Editing a three-helix minibinder against an Lsr2 family protein

We began with a 69-residue minibinder whose three helices all lay against the target, an Lsr2 family protein from Thermomonosporaceae. Every structure and outcome here was predicted by a model, and none was measured.

The starting binder: SRIEKALNLLRQLAEGEGLSASTLYILMMLAMQIYYVAKREGASPELIREIIRLHNKIFDRYPERRRSQ

The target: MAEKVIRVDDIDGSEGADVAKRDFEVLDRTFTIDLNDDNYKRLNEMLDALAPFIENAAEVKQAGKGRKSRTAKIKGYTNGDVRAWALREDIEVSERGKISDEVYAAFIEAHPDAKPDA

Predicted structure:
């Protein structure tokens, strides 16, 4: 009995021979996604559009990156999680540096399962 | 502008229906990258709001307990 594997584009659901597994990096993390050629082109155009800004930012923050692996003040959540939530709530938080105690308190109030690390 | 181009491309990618949780997460990460670039480059408040709105729209489709309400 023959078996056929059909790859499906994760963005538009297309089933073409051009759908393939694609690897890329964003926010210093590697992701994998199945894309046809057209959607892969869009992804690359987006990343290429941002590349000059990302390279300049990397020069500025190069010295701090290796030392920022410590856990957040809130058990079960990273500072990155807090910043992403603040983005969604349109709460002003600096891209770098210290997250204010007020932002942490608001995050904890909005997330009943979050607990401050003592 | 490069930031507007990136945002428009992300908007196109996010128009798909029935996106998996992992695909939605990837789109949110791309939106966050655009957001940080836009903030650092001093993009207009209007452009910043458009990026946040897209990120929120993608997040609202995310089915897991990680959704904030």
């Amino acid at each position: 009995m023959a078996e056929k594997v059909i790859r499906v584009d994760d963005i538009d659901g297309s089933e073409g021979a051009d759908v393939a597994k694609r690897d890329f990096e964003v926010l210093d993390r590697t992701f994998t996604i199945d894309l046809n050629d057209d959607n892969y082109k869009r992804l690359n155009e987006m990343l290429d559009a941002l590349a000059p800004f990302i390279e300049n930012a990397a020069e500025v923050k190069q010295a701090g990156k290796g030392r920022k692996s410590r856990t957040a003040k809130i058990k079960g959540y990273t500072n990155g999680d807090v910043r992403a939530w603040a983005l969604r709530e349109d709460i002003e938080v600096s891209e770098r540096g210290k997250i204010s105690d007020e932002v942490y308190a608001a995050f904890i109030e909005a997330h009943p399962d979050a607990k401050p690390d003592a | 502008s490069r930031i507007e181009k990136a945002l428009n491309l992300l908007r196109q990618l996010a128009e798909g229906e029935g996106l998996s949780a992992s695909t939605l997460y990837i789109l949110m990460m791309l939106a966050m990258q655009i957001y940080y670039v836009a903030k650092r480059e001093g993009a207009s408040p209007e452009l910043i709001r458009e990026i946040i709105r897209l990120h929120n729209k993608i997040f609202d489709r995310y089915p897991e307990r990680r959704r904030s309400q």

The binder's first helix ran along the target helix carrying R42, M46 and L50. Its second sat in the middle of the interface, against the target's hydrophobic F24, V26, L27 and F31, and its third reached the target's L87, R88 and D90. At each step, a script edited the best design so far, which we'll call the parent.

We start with M32E and Q33R. In the prediction, this variant behaved as a severely compromised binder. In the parent, M32 had rested against the target's L27, A84 and L87, and Q33 against its V26, L27 and I54. Those nonpolar neighbours probably offered little to repay a charge for leaving water. The variant could not be placed reliably, and the parent stayed.

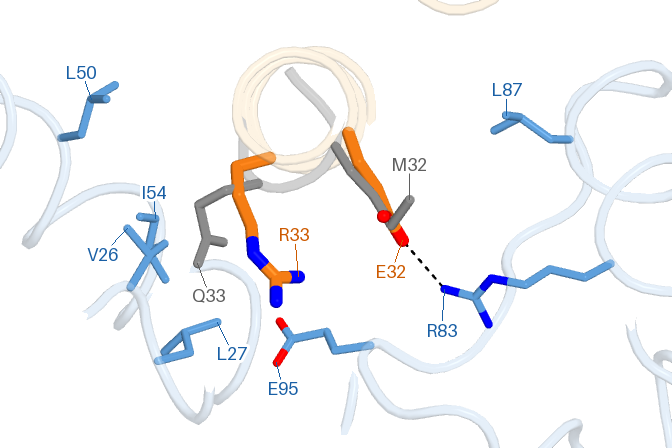
Q33R and M32E near target V26, L27, I54 and L87, with old side chains gray, new ones orange and target residues blue. Dashes in these pictures mark polar contacts in a single prediction; the description keeps to bonds found in a majority of the models.

The I34L and S68F variant, set against the parent, was predicted to be a roughly equivalent binder. Leucine met the target's L50 just as isoleucine had, and F68 reached the target's D81, where serine had held no lasting contact. Other contacts came and went, but touching more of the target brought no clear benefit, and neither edit was kept.

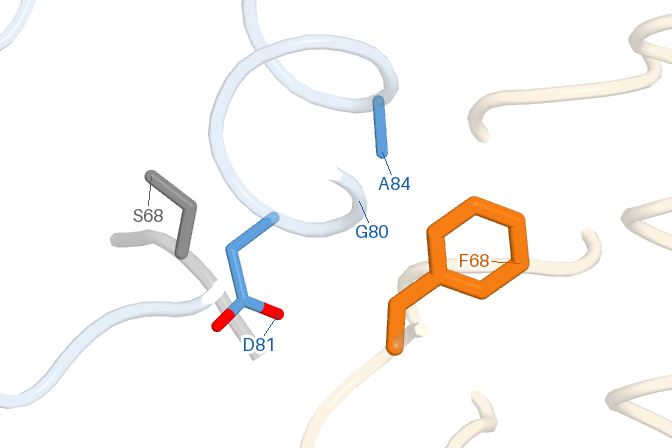
S68F beside target G80, D81 and A84, with the old binder laid onto the new pose.

For M29I with L30Y, predicted affinity was badly compromised. The binder's M29 had lain against the target's L27 and F31, and L30 among its V26, L43 and M46. No dependable pose emerged, so we can only infer that a bulky, hydroxyl-tipped ring or a stiffer, branched chain fitted this central patch poorly. Both edits were dropped.

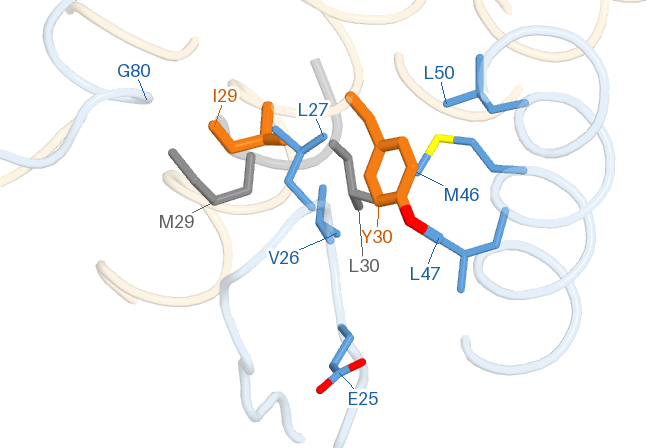
L30Y and M29I among target V26, L27, M46, L47 and L50.

Let's talk about A6D and I26K. Together they greatly hurt predicted binding and were discarded. The binder's A6 had touched the target's L50, while I26 had nestled against F24, F31 and I33 on the target's strands. Both edits brought charge to greasy surfaces, which may be why the variant found no convincing position.

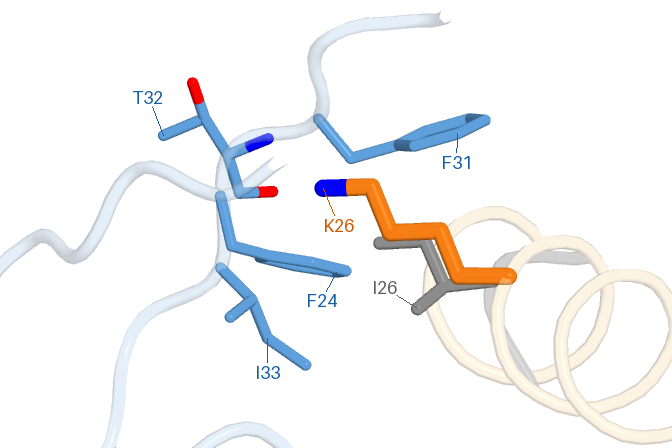
I26K near target F24, F31 and I33, with the variant laid onto the earlier design's pose.

For Y36L with I52V, expected binding was about on par with the parent's. Y36 had leaned on the target's L27 and E95, whereas leucine only grazed its L27 and R83. I52 had touched the target's D90, and valine just brushed its L87. Neither original contact seemed essential, and the parent remained.

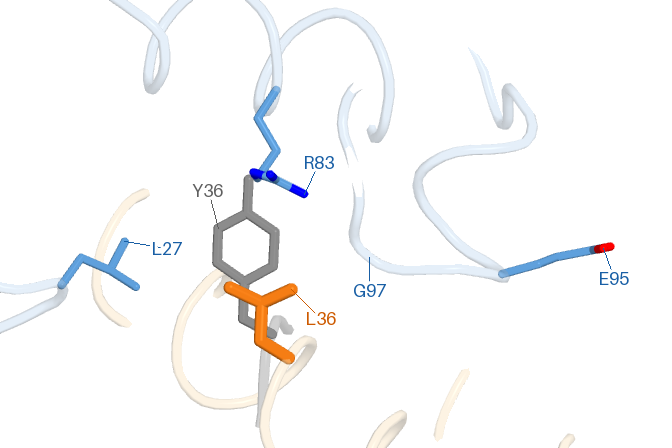
Y36L with target L27, R83 and E95.

The variant carrying L13F and I52K behaved in the model as an improved binder and became the parent. F13 kept leucine's contacts with the target's I11, N39 and R42 and extended to its L43 and M46, suggesting that the ring filled spare hydrophobic room. K52 lay along the target's L87 and formed a salt bridge with its D90, a charge that isoleucine had merely touched. Either edit, or both, could explain the gain.

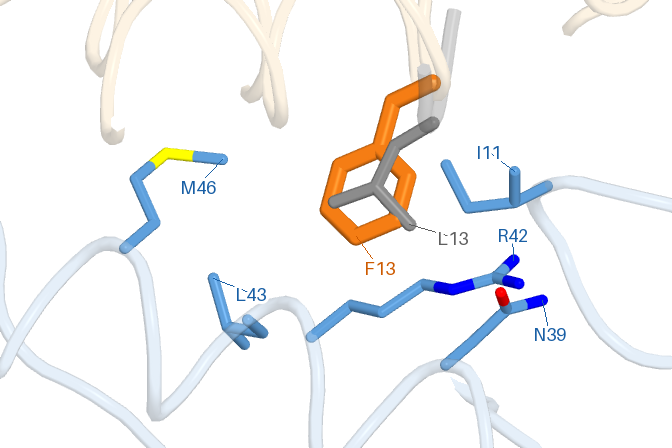
L13F among target I11, N39, R42, L43 and M46.

Set against this new parent, the Y25F and H55F variant was a stronger predicted binder, and both edits were carried forward. Without its hydroxyl, binder residue 25 gave up hydrogen bonds to the target's R29 and T78, but stayed on its F31 and D81 and added G80. F55 met the same target residues as histidine had: A84, L87 and R88. A less polar ring may have suited that surface, though the contacts alone did not explain the improvement.

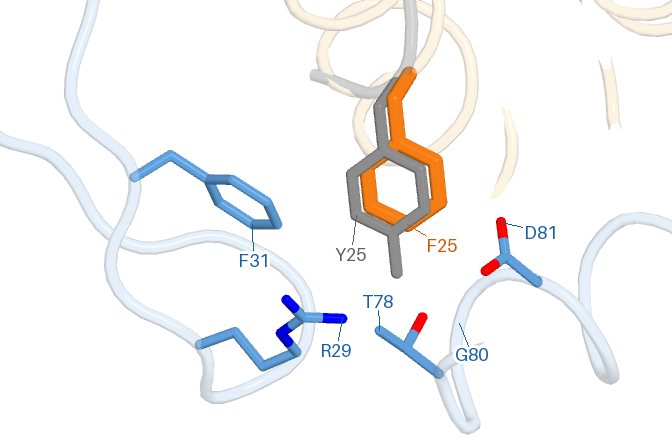
Y25F with target R29, F31, T78, G80 and D81.

With E41D and F55P, computed affinity fell sharply, and the parent stood. D41 still touched the target's F53, but P55 kept only the target's R88, losing A84 and L87. Proline removed the aromatic ring and cannot donate a helical hydrogen bond, making it the likelier culprit. The binder's R2 also lost its hydrogen bonds to the target backbone.

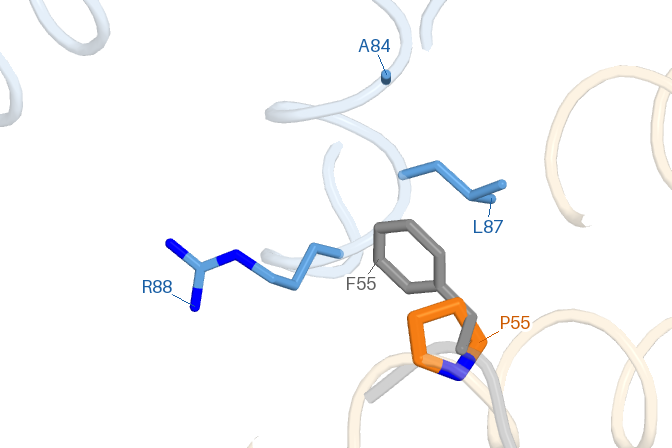
F55P facing target A84, L87 and R88.

Let's turn to Y35E and K52M. They hurt modelled binding severely and were not kept. Y35 had rested on the target's L87, whereas glutamate ended up near the target's D81, negative beside negative. M52 lost both the salt bridge to the target's D90 and the contact with its L87. The whole pose shifted, plausibly because an attraction vanished just as a repulsion appeared.

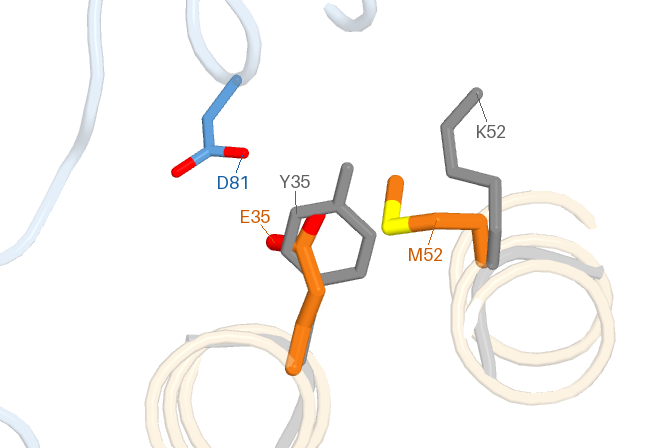
K52M and Y35E with target D81, the old binder laid onto the new pose.

For R2M with L19A, binding was expected to be far weaker than the parent's. The binder's R2 had hydrogen-bonded to the backbone of the target's D48 and A49. Methionine still touched the target's A49 and F53, but lost those bonds and the contact with P52. In the binder's loop, alanine fell short of the target's I11, which leucine had reached. Either loss may have loosened the grip, and the pair was set aside.

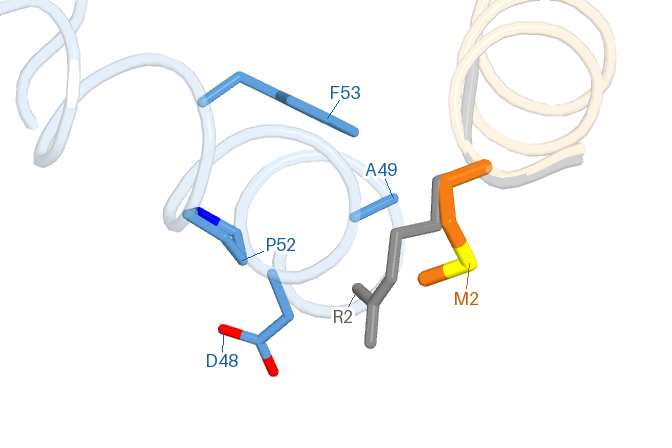
R2M beside target D48, A49, P52 and F53.

The variant with M28N and M29F behaved as a compromised binder in the prediction, a plain loss rather than a drastic one. N28 only skimmed the target's A84, where methionine had made good contact. F29 kept the target's F31 but traded its L27 and G80 for V26 and R29, while the binder's L30 came away from the target's V26 and L43. The rigid ring may have disturbed packing that flexible methionine allowed. The parent was retained.

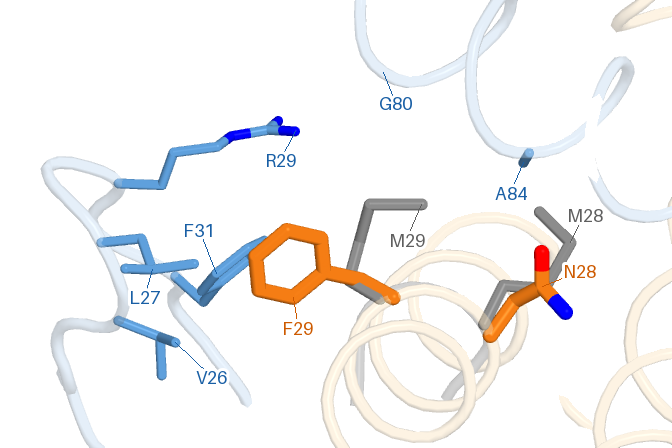
M29F and M28N among target V26, L27, R29, F31 and A84.

The L27R and Y62E variant, compared with the parent, was predicted to be a far weaker binder and was dropped. The binder's own L27 had only brushed the target's I11, while Y62 had hydrogen-bonded to the target's D81. Glutamate might have repelled that aspartate, and arginine might have sat badly near nonpolar surface, but there was no trustworthy pose to check either idea against.

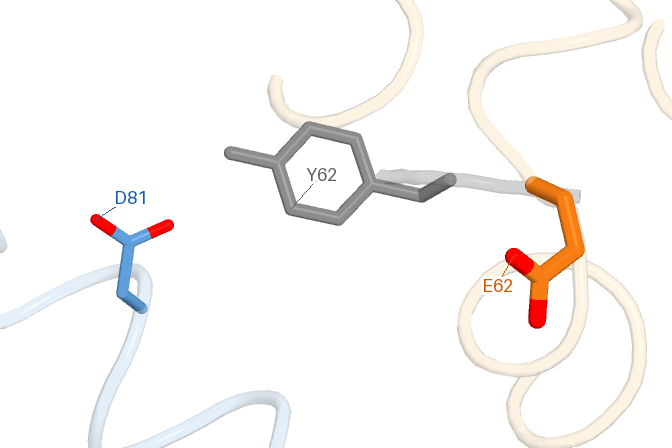
Y62E near target D81, with the variant laid onto the earlier design's pose.

For Q12E with S22Y, predicted affinity was essentially unaltered. E12 turned a glancing contact with the target's R42 into a salt bridge. Y22 lay against the target's T32 and hydrogen-bonded to its backbone, where serine had had no steady partner. Such polar contacts compete with water, so they may have cost about as much as they earned. Neither edit went forward.

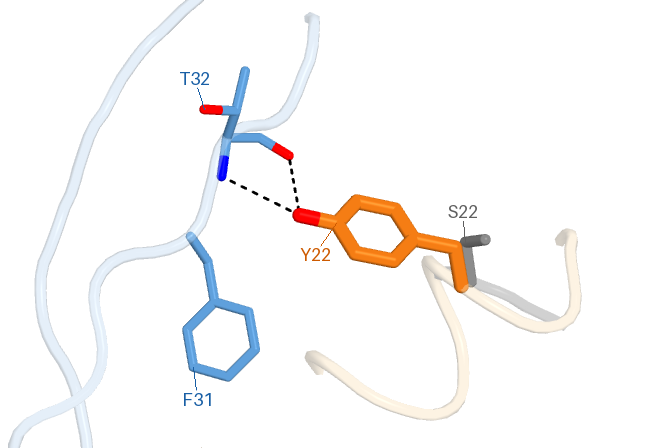
S22Y beside target F31 and T32.

Now consider L10V and M32E. They did great harm to predicted binding, leaving the parent in place. The shorter V10 lost leucine's hold on the target's M46. E32 touched only the target's L87, where methionine had spanned its L27, R83 and A84. Glutamate at this position had again accompanied a large loss, suggesting a preference for nonpolar character, although both times it came with another edit.

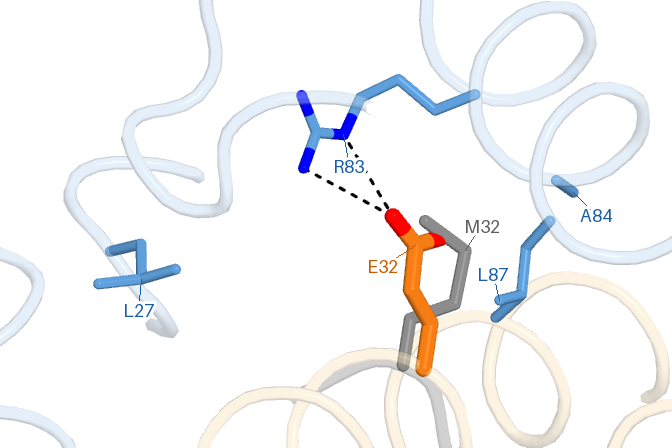
M32E with target L27, R83, A84 and L87.

For the Y35R and F59I variant, expected binding was much weaker than the parent's. Y35 had covered the target's L87, and F59 its A84, W85 and R88. Neither replacement held a lasting contact, and the binder's M32, Y36 and K52 lost some packing too. Broad rings apparently suited this target helix, and the edits were discarded.

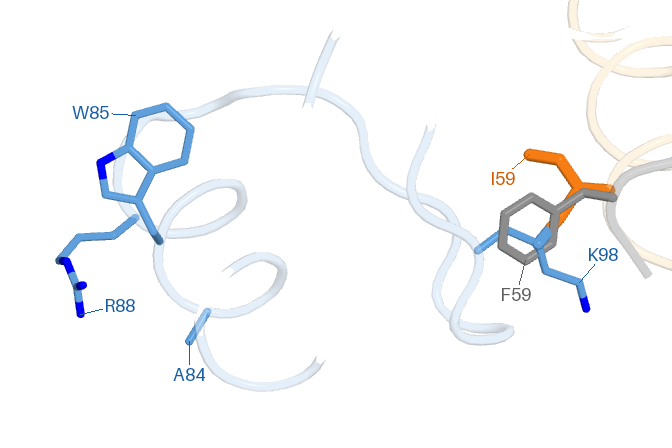
F59I near target A84, W85 and R88.

The F13Q and F55Q variant behaved, as modelled, as a heavily compromised binder. F13 had filled the site around the target's I11, L43 and M46, and F55 had covered its A84, L87 and R88. Polar glutamines probably gave up hydrophobic burial at both sites. The model could not settle on a complex, and the parent stayed.

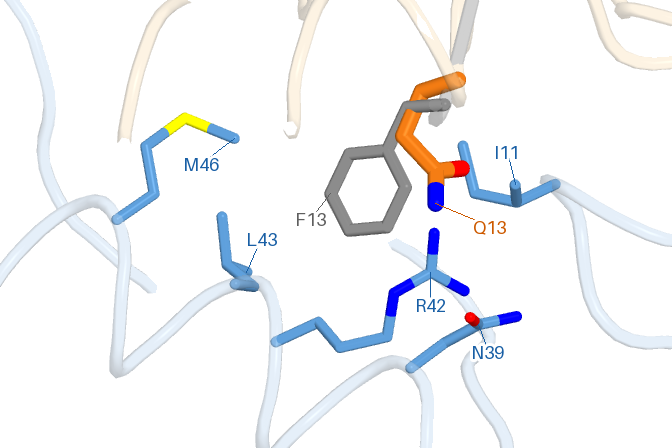
F13Q near target I11, N39, R42, L43 and M46, with the variant laid onto the earlier design's pose.

Set against the parent, the F59Y and P63M variant was computed to be a stronger binder, and it took the parent's place. Y59 kept phenylalanine's contacts with the target's A84, W85 and R88. M63 just grazed the target's H111, where proline had made no steady contact, and the binder's R66 gained a hydrogen bond to the backbone of the target's G76. Removing proline may have steadied the third helix, but the two edits' effects could not be separated.

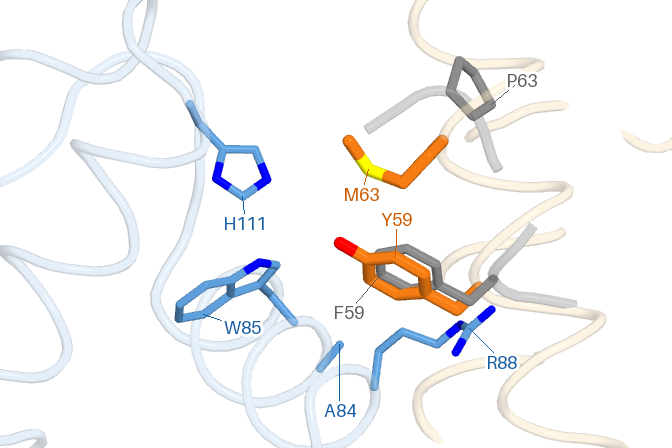
F59Y and P63M with target A84, W85, R88 and H111.

With F25Y and Y36Q, modelled affinity was about unchanged. Y25 regained the hydrogen bonds to the target's R29 and T78 but left its G80, while Q36 kept the target's E95 and lost its L27. Both edits may have been neutral, or they may have cancelled out. The parent was kept.

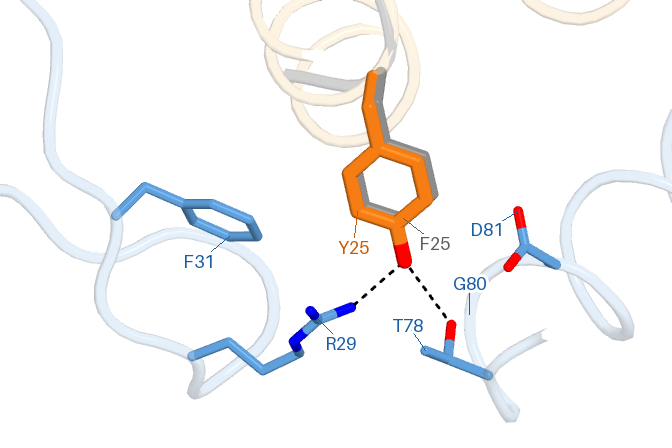
F25Y with target R29, F31, T78, G80 and D81.

The best design overall carried L13F, Y25F, I52K, H55F, F59Y and P63M. It was predicted to bind far better than the start, with a confidently modelled interface.

Its sequence: SRIEKALNLLRQFAEGEGLSASTLFILMMLAMQIYYVAKREGASPELIREIKRLFNKIYDRYMERRRSQ

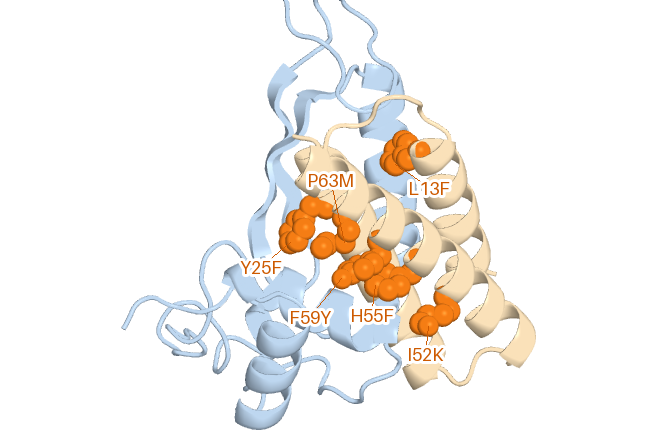
The whole final complex, with the target pale blue, the binder pale orange and side chains that differ from the start as orange spheres.

So what did this target want? Because edits came in pairs, each preference is an inference. The predictions favored a hydrophobic centre, with binder I26, M29, L30 and M32 against the target's F24, V26, L27 and F31, and binder L10 and F13 against its M46. They favored aromatic rings at binder positions 35, 55 and 59, along the target helix from A84 to R88, and accepted either phenylalanine or tyrosine at 25.

Around that centre, they favored polar side chains with matching partners: binder R2 on the backbone of the target's D48 and A49, K52 opposite the target's D90, and Y62 at its D81. Binder positions 34 and 36 looked tolerant, and extra contacts from 12, 22 and 68 brought no evident gain. What the predictions advised against was putting charge or polarity in place of hydrophobic packing, acid beside the target's D81, bulky rings at binder positions 29 and 30, and proline in the third helix.